# Editing a nanobody against a Streptomyces MerR family protein

The target is a MerR HTH family regulatory protein from an unclassified Streptomyces.

Target sequence, possibly a single domain: MDLSDLQSRLWTAQEAAEAAGVEPNTVRNWKYRGHLPQARTESGRPMTTPAGQPLFRATDVIRAERTTRARARRTYGMPATTTV

Starting nanobody sequence, numbered sequentially along the chain: QVQLVESGGGLVQAGGSLRLSCVVSGSISDYLSIGWYRQAPGKQRELVAAIIGVNRIEYVDSVKGRFTISKDNAKKTVYLQMNSLKPEDTADYFCNLRPLDPLEPQVWGQGTQVTVSS

Modelled complex:
């Protein structure tokens, strides 16, 4: 509804997956592989929901999606250029 | 710099339809959201619809089921299809882009006026 806090917004893996267009397990793999940091308080404590689910900053999620997509594109490669 | 140019506004009778376009030009840095705001005379600017990240779409409740936001990446264009228009939809409609970097300012277009007559 209101986007004024979007850059500081916190998402669960489910919410992050919706925004990034991936499955929740992909978001958890990003965390495991170090592509997506869990959000932390100023004192360094990992942030979670009351139920203990990790929270992620919206901006970090979108960065992780962009970084992962760019790496997949480079790995897939372009066909060799045909000389004329 | 990113620039946003809106078009497609006009005068339409209640129950009618319009499609707004927002063309994005310049160097496009990563962005967190792109979407539409509106401002009626004497009121504050309000969110209408936005695409957040890749696929998350949000609408203000008053337009759900009547308005559809979409994008065409090849044309660098974001659309707002407005159906079943009501006089209360009368406003200046603005395209907005929120950069991914929080230190960068939001980008606004010049606006396009939509007037819905009874």
């Amino acid at each position: 509804m209101d986007l004024s806090d979007l850059q500081s917004r916190l998402w669960t893996a489910q919410e992050a997956a919706e925004a990034a267009g991936v499955e929740p397990n992909t978001v958890r793999n990003w965390k495991y592989r170090g592509h997506l940091p869990q959000a932390r308080t100023e004192s360094g404590r990992p942030m979670t929901t009351p139920a203990g689910q990790p929270l992620f900053r919206a901006t970090d999620v979108i960065r992780a999606e962009r970084t992962t997509r760019a790496r997949a594109r480079r790995t897939y490669g372009m066909p060799a250029t045909t000389t004329v | 710099q990113v620039q946003l140019v809106e078009s497609g506004g006009g005068l339409v009778q209640a129950g009618g339809s319009l499609r707004l376009s927002c063309v994005v030009s310049g160097s496009i840095s990563d962005y967190l959201s792109i979407g539409w705001y509106r401002q009626a005379p004497g009121k504050q600017r309000e969110l209408v619809a936005a695409i957040i990240g890749v696929n998350r779409i949000e609408y203000v409740d008053s337009v759900k089921g009547r308005f559809t936001i979409s994008k065409d990446n090849a044309k660098k264009t974001v659309y707002l299809q407005m159906n079943s228009l009501k006089p209360e939809d009368t406003a200046d409609y603005f395209c907005n882009l929120r950069p991914l970097d929080p230190l960068e300012p939001q980008v606004w277009g010049q606006g396009t006026q939509v007037t819905v007559s009874s």

All structures and outcomes here are computed, and none has been measured.

1. Following Tyr31Arg + Ile52Met + Pro99Ala, the binder is predicted to bind more strongly. In CDR1, Tyr31 only grazes the target's Ile62, whereas Arg31 lies against the target's last residue, Val84, and hydrogen-bonds to its backbone. In CDR2, Met52 keeps isoleucine's contacts with target Leu6 and Trp11 and also reaches Arg9. In CDR3, Ala99 gives up proline's backbone hydrogen bond to target Gln7. Other contacts rearrange too, so no single edit can take the credit. This candidate becomes the running best.

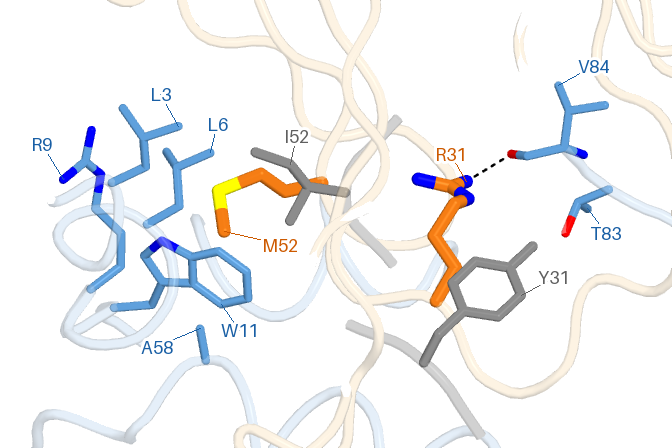
Ile52Met and Tyr31Arg with target Leu6, Arg9, Trp11 and Val84; old side chains are gray, new ones orange and target residues blue. Throughout, dashed lines are the polar contacts of just the one model drawn; the description keeps to bonds found in a majority of the models.

2. Following Gly53Met, the complex shows greatly impaired binding in the prediction. Gly53, in CDR2, lightly touches the target's helical residues Ala19 and Ile62. With methionine there, the binder has no reliable placement. Glycine takes up little room and permits unusual backbone angles, and either property may matter here. The edit is dropped.

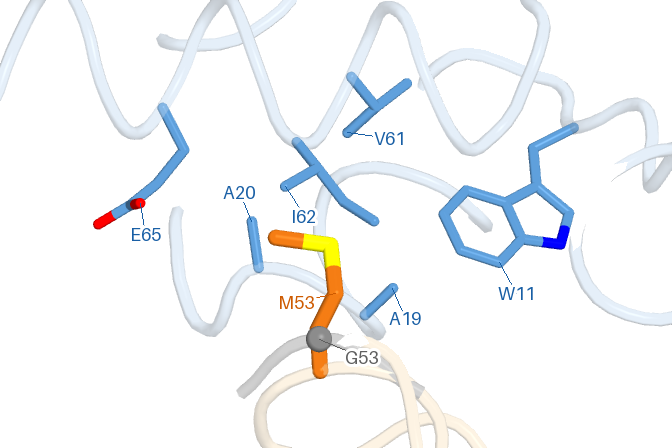
Gly53Met with target Trp11, Ala19, Ala20, Val61, Ile62 and Glu65.

3. Carrying Leu32Phe + Arg56Tyr + Pro102Asn, the binder is predicted to bind less well than the running best. Arg56, in CDR2, rests on target Trp11 and Ala19 and forms salt bridges with Glu15 and Glu18. Tyrosine covers the same residues but has no charge to pair with the glutamates. In CDR1, Phe32 loses leucine's contact with target Gln7, while CDR3 position 102 stays peripheral. The binder also shifts, and its Arg31 leaves Val84. The lost salt bridges are a plausible cause among several, and none of the edits is kept.

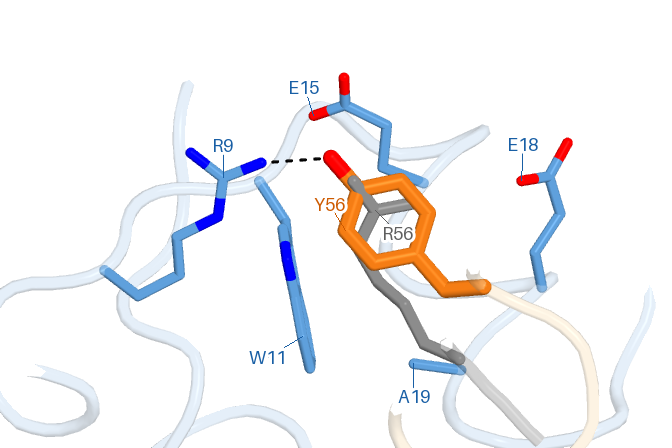
Arg56Tyr with target Trp11, Glu15, Glu18 and Ala19.

4. Following Arg56Lys + Leu100Phe, the binder is expected to bind far more weakly. Lys56 keeps arginine's charge and neighbours, yet forms neither salt bridge. Arginine's longer reach and broad guanidinium group may be needed to engage both glutamates. In CDR3, Phe100 meets the same target residues as leucine, Thr59, Ile62 and Arg63, although its ring could fit them less well. The two effects cannot be separated, and both edits are discarded.

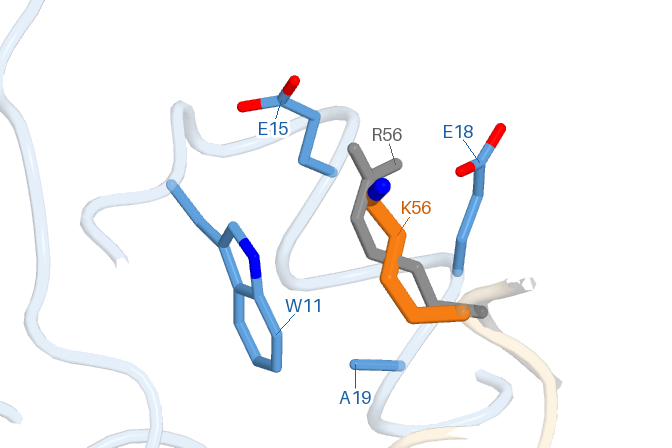
Arg56Lys with target Trp11, Glu15, Glu18 and Ala19.

5. Following Met52Leu, the modelled complex shows impaired binding. Leucine retains target Leu6 and Trp11 but, like the original isoleucine, misses Arg9. The binder's Trp108 also loses contact with target Leu3. Methionine's longer, unbranched side chain seems better able to span this stretch of target loop, and Met52 stays.

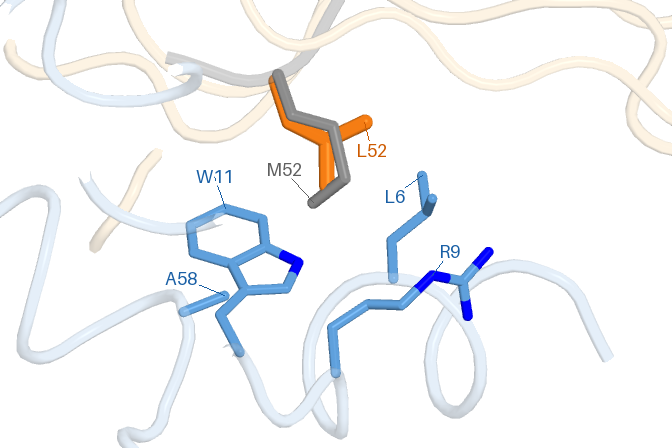
Met52Leu with target Leu6, Arg9 and Trp11.

6. Carrying Ser33Gly + Arg56Gly, the binder falls far below the running best in predicted binding. No dependable arrangement of the complex emerges. Ser33, in CDR1, only brushes target Leu6, so removing Arg56's packing and salt bridges is the likelier cause, though two new glycines could also loosen the loops. Neither edit is retained.

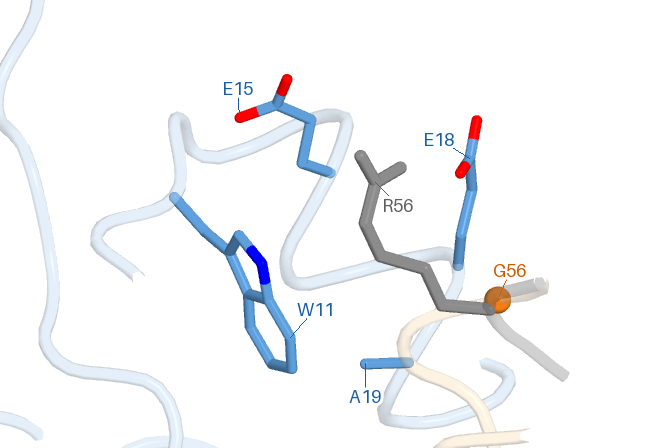
Arg56Gly laid onto the earlier design's pose, with target Trp11, Glu15, Glu18 and Ala19.

7. Following Val54Lys, the binder is predicted to bind more strongly. Like valine, this CDR2 lysine makes a backbone-to-backbone hydrogen bond with target Ala19 and sits against Ala20. It adds a salt bridge to Glu65, which apparently outweighs having the target's positive Arg69 nearby. The longer side chain thus supplies a charge pair without sacrificing the existing contacts. This candidate becomes the running best.

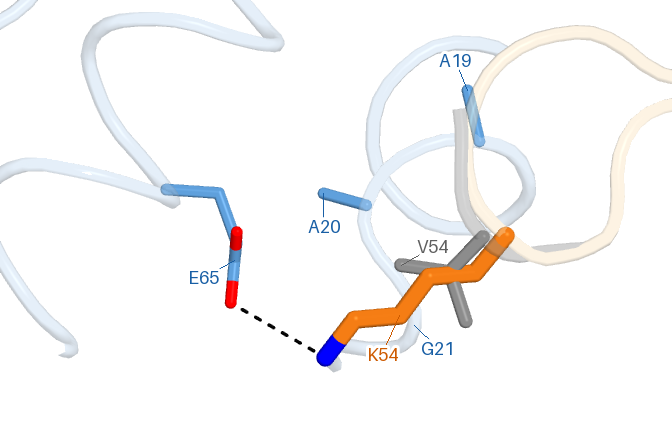
Val54Lys with target Ala19, Ala20, Gly21 and Glu65.

8. Following Leu32Trp + Gly53Thr + Tyr59Thr, the complex shows severely impaired binding in the prediction. The binder has no trustworthy position on the target. Tryptophan adds bulk where Leu32 meets target Gln7, and threonine puts a branched side chain where Gly53 approaches Ala19 and Ile62. Tyr59, in CDR2, has no lasting target contact to lose. Trouble at position 53 would agree with candidate 2, but is not isolated here. All three edits are dropped.

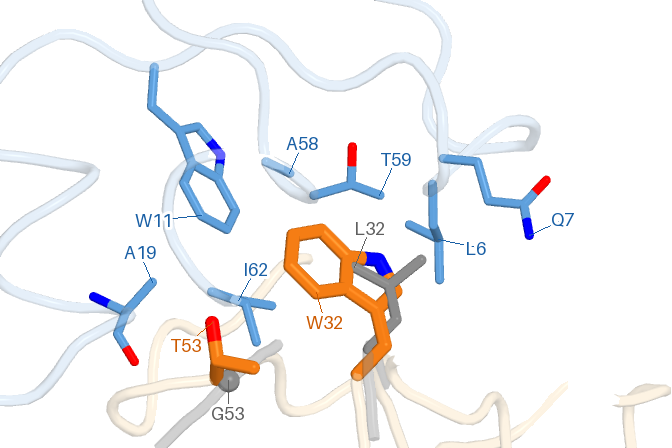
Leu32Trp and Gly53Thr laid onto the earlier design's pose, with target Leu6, Gln7, Ala19 and Ile62.

9. Carrying Ala99Pro + Asp101Glu, the binder improves on the running best in predicted binding. Asp101, in CDR3, has no consistent target contact, whereas glutamate, longer by one methylene group, forms salt bridges with the target's helical Arg63 and Arg66. Position 99 regains its original proline, and neither residue there holds a stable contact in this comparison. The salt bridges offer the most direct explanation, although proline may help by stiffening the loop. Both edits enter the running best.

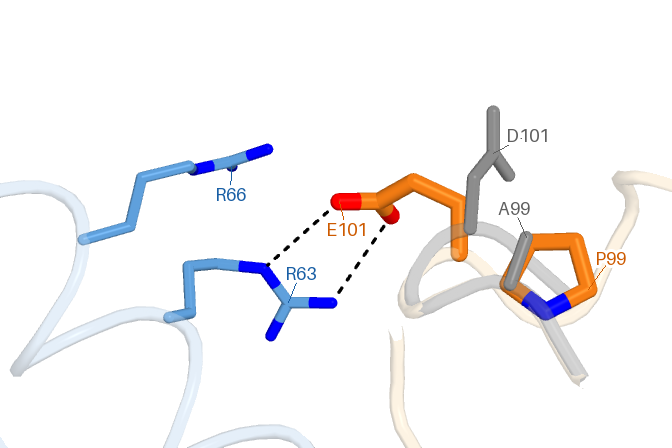
Asp101Glu and Ala99Pro with target Arg63 and Arg66.

10. Following Gly53Met, now on the updated running best, the binder is predicted to bind much more weakly. This time it can be placed, and methionine touches target Trp11, Ala19, Ala20, Val61, Ile62 and Glu65. The binder's Asn55 also gains hydrogen bonds to the target backbone. However, Lys54 loses both Ala20 and its salt bridge to Glu65, and binder Asp30 no longer lies against target Arg66. The added bulk appears to disturb its neighbours, so more contact need not mean a better fit. Gly53 stays.

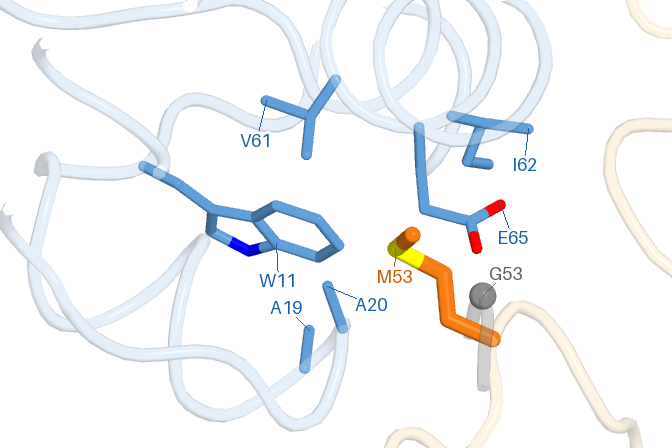
Gly53Met with target Trp11, Ala19, Ala20, Val61, Ile62 and Glu65.

11. Following Leu32Phe + Leu100Arg + Pro102Ile, the modelled complex shows greatly impaired binding. Its geometry is too uncertain to assign new contacts. Leu32 had rested on target Gln7 and Ala58, and Leu100 on Thr59, Ile62 and Arg63, while Pro102 made only glancing contact. Arginine at 100 would bring positive charge to a partly nonpolar patch beside Arg63, which may be unfavorable, but the other edits could contribute. The candidate is set aside.

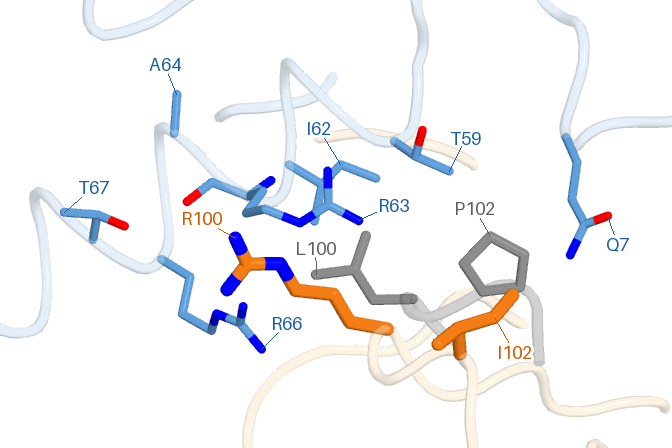
Leu100Arg and Pro102Ile laid onto the earlier design's pose, with target Gln7, Thr59, Ile62, Arg63 and Arg66.

12. Carrying Pro102Phe, the binder is essentially unchanged from the running best in predicted binding. Proline skims target Gln7 and Arg63, and phenylalanine skims only Gln7. The position seems to lie at the rim of the interface, where a large ring finds little to bury itself against. Pro102 is kept.

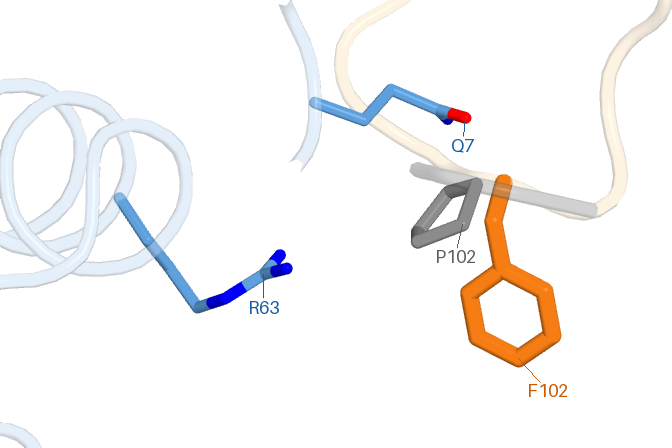
Pro102Phe with target Gln7 and Arg63.

13. Following Arg31Phe + Gly53Met, the binder is expected to bind far more weakly. Phenylalanine's side chain cannot donate arginine's hydrogen bond to the target's Val84 backbone, and it only grazes Ile62. Met53 takes up the same site as in candidate 10, and Lys54 again leaves Ala20. Since Gly53Met alone causes a large predicted loss, the cost of Arg31Phe remains unknown. Neither is carried forward.

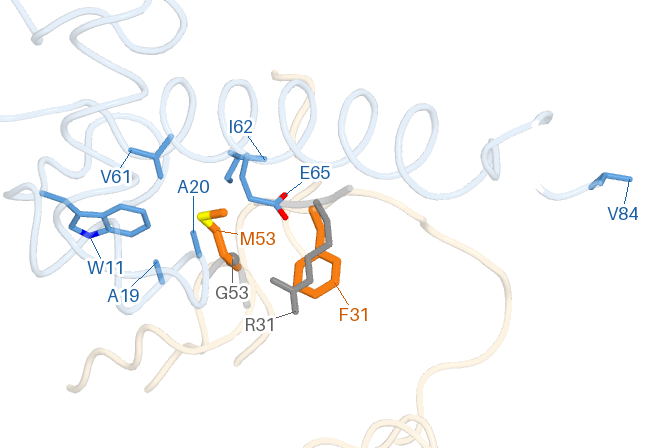
Gly53Met and Arg31Phe with target Trp11, Ala19, Ala20, Ile62, Glu65 and Val84.

14. Following Arg56Ser, the complex shows severely impaired binding in the prediction. The binder no longer settles convincingly on the target. Serine is uncharged and probably too short to replace arginine against Trp11, Glu15, Glu18 and Ala19. This single edit isolates the importance of position 56, which candidates 3, 4 and 6 could only suggest. Arg56 stays.

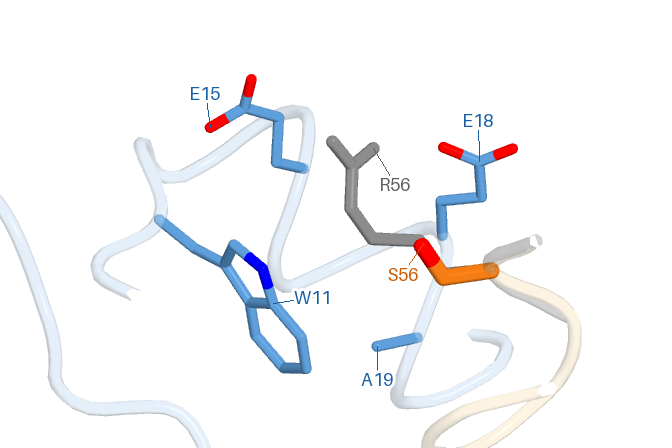
Arg56Ser laid onto the earlier design's pose, with target Trp11, Glu15, Glu18 and Ala19.

15. Carrying Arg31Phe + Gly53Met + Arg56Ser, the binder is far weaker than the running best in predicted binding. No credible binding geometry results. The candidate removes the side chains that engage target Val84, Glu15 and Glu18 while adding bulk beside Ala19 and Ile62. Both CDR2 edits are highly unfavorable alone, and combining them brings no rescue. All three are discarded.

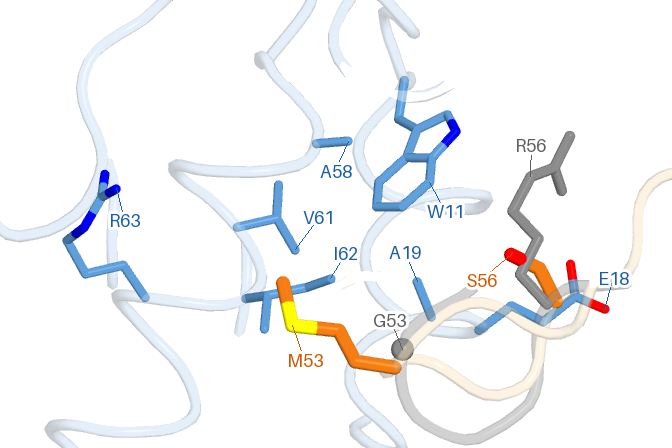
Arg56Ser and Gly53Met laid onto the earlier design's pose, with target Trp11, Glu18, Ala19, Val61 and Ile62.

16. Following Arg31Phe + Gly53Met + Pro102Asn, the binder is predicted to bind much more weakly. Asn102 gains a hydrogen bond to target Gln7, which proline only skimmed. However, Phe31 lacks the bond to Val84, and with Met53 between the target's helices, Lys54 once more loses Ala20. The new bond at the rim evidently cannot offset the other changes, and the running best stands.

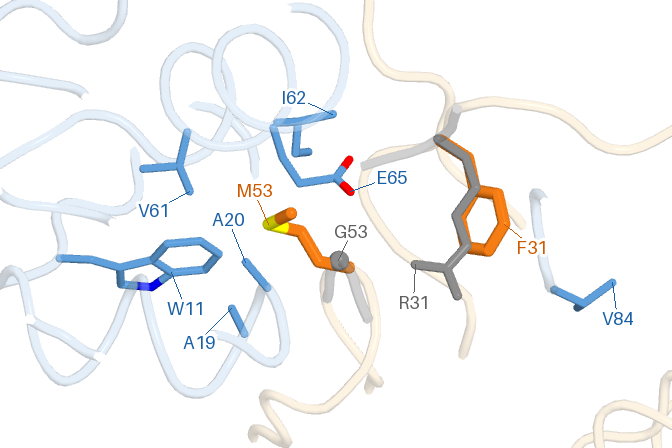
Gly53Met and Arg31Phe with target Trp11, Ala19, Ala20, Ile62, Glu65 and Val84.

The best design overall is candidate 9, which differs from the start by Tyr31Arg + Ile52Met + Val54Lys + Asp101Glu. Its predicted binding is far better than that of the starting nanobody, and its interface is modelled with confidence.

Final sequence: QVQLVESGGGLVQAGGSLRLSCVVSGSISDRLSIGWYRQAPGKQRELVAAIMGKNRIEYVDSVKGRFTISKDNAKKTVYLQMNSLKPEDTADYFCNLRPLEPLEPQVWGQGTQVTVSS

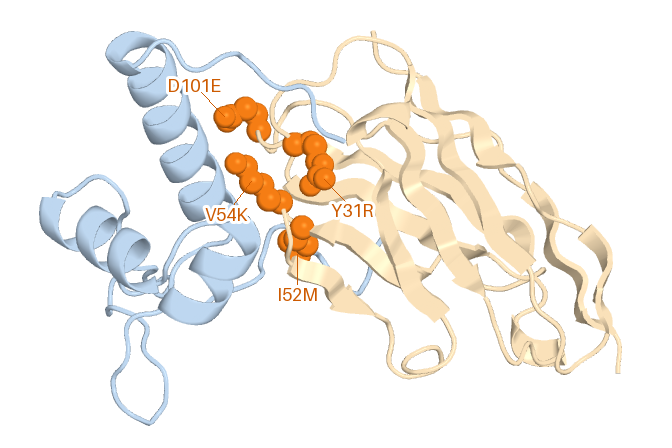
The whole final complex, with the target pale blue, the binder pale orange and side chains that differ from the start as orange spheres.

Against this target, the predictions favor charged side chains long enough to reach their partners. The binder's Arg56 pairs with target Glu15 and Glu18, and every candidate that replaces it fares worse, even with lysine. Lys54 pairs with target Glu65 while its backbone bonds to Ala19. Acidic binder residues answer the target's arginines: Glu101 meets Arg63 and Arg66, Asp30 meets Arg66, and Glu58 meets Arg9.

For packing, the predictions favor a long, flexible methionine at binder position 52, across target Leu6, Arg9 and Trp11. Leu32 and Leu100 are best retained, although their bulkier replacements appear only alongside other edits. Hydrogen-bond donors suit the target's Val84 backbone, which receives bonds from Arg31 and the framework residues Lys71 and Asn73. This site could differ if the natural chain continues beyond Val84.

Binder position 102 tolerates phenylalanine but gains nothing from it. The changes the predictions most clearly disfavor are shortening Arg56 to a small, neutral residue and replacing Gly53 with a bulky one, however many new contacts that appears to offer.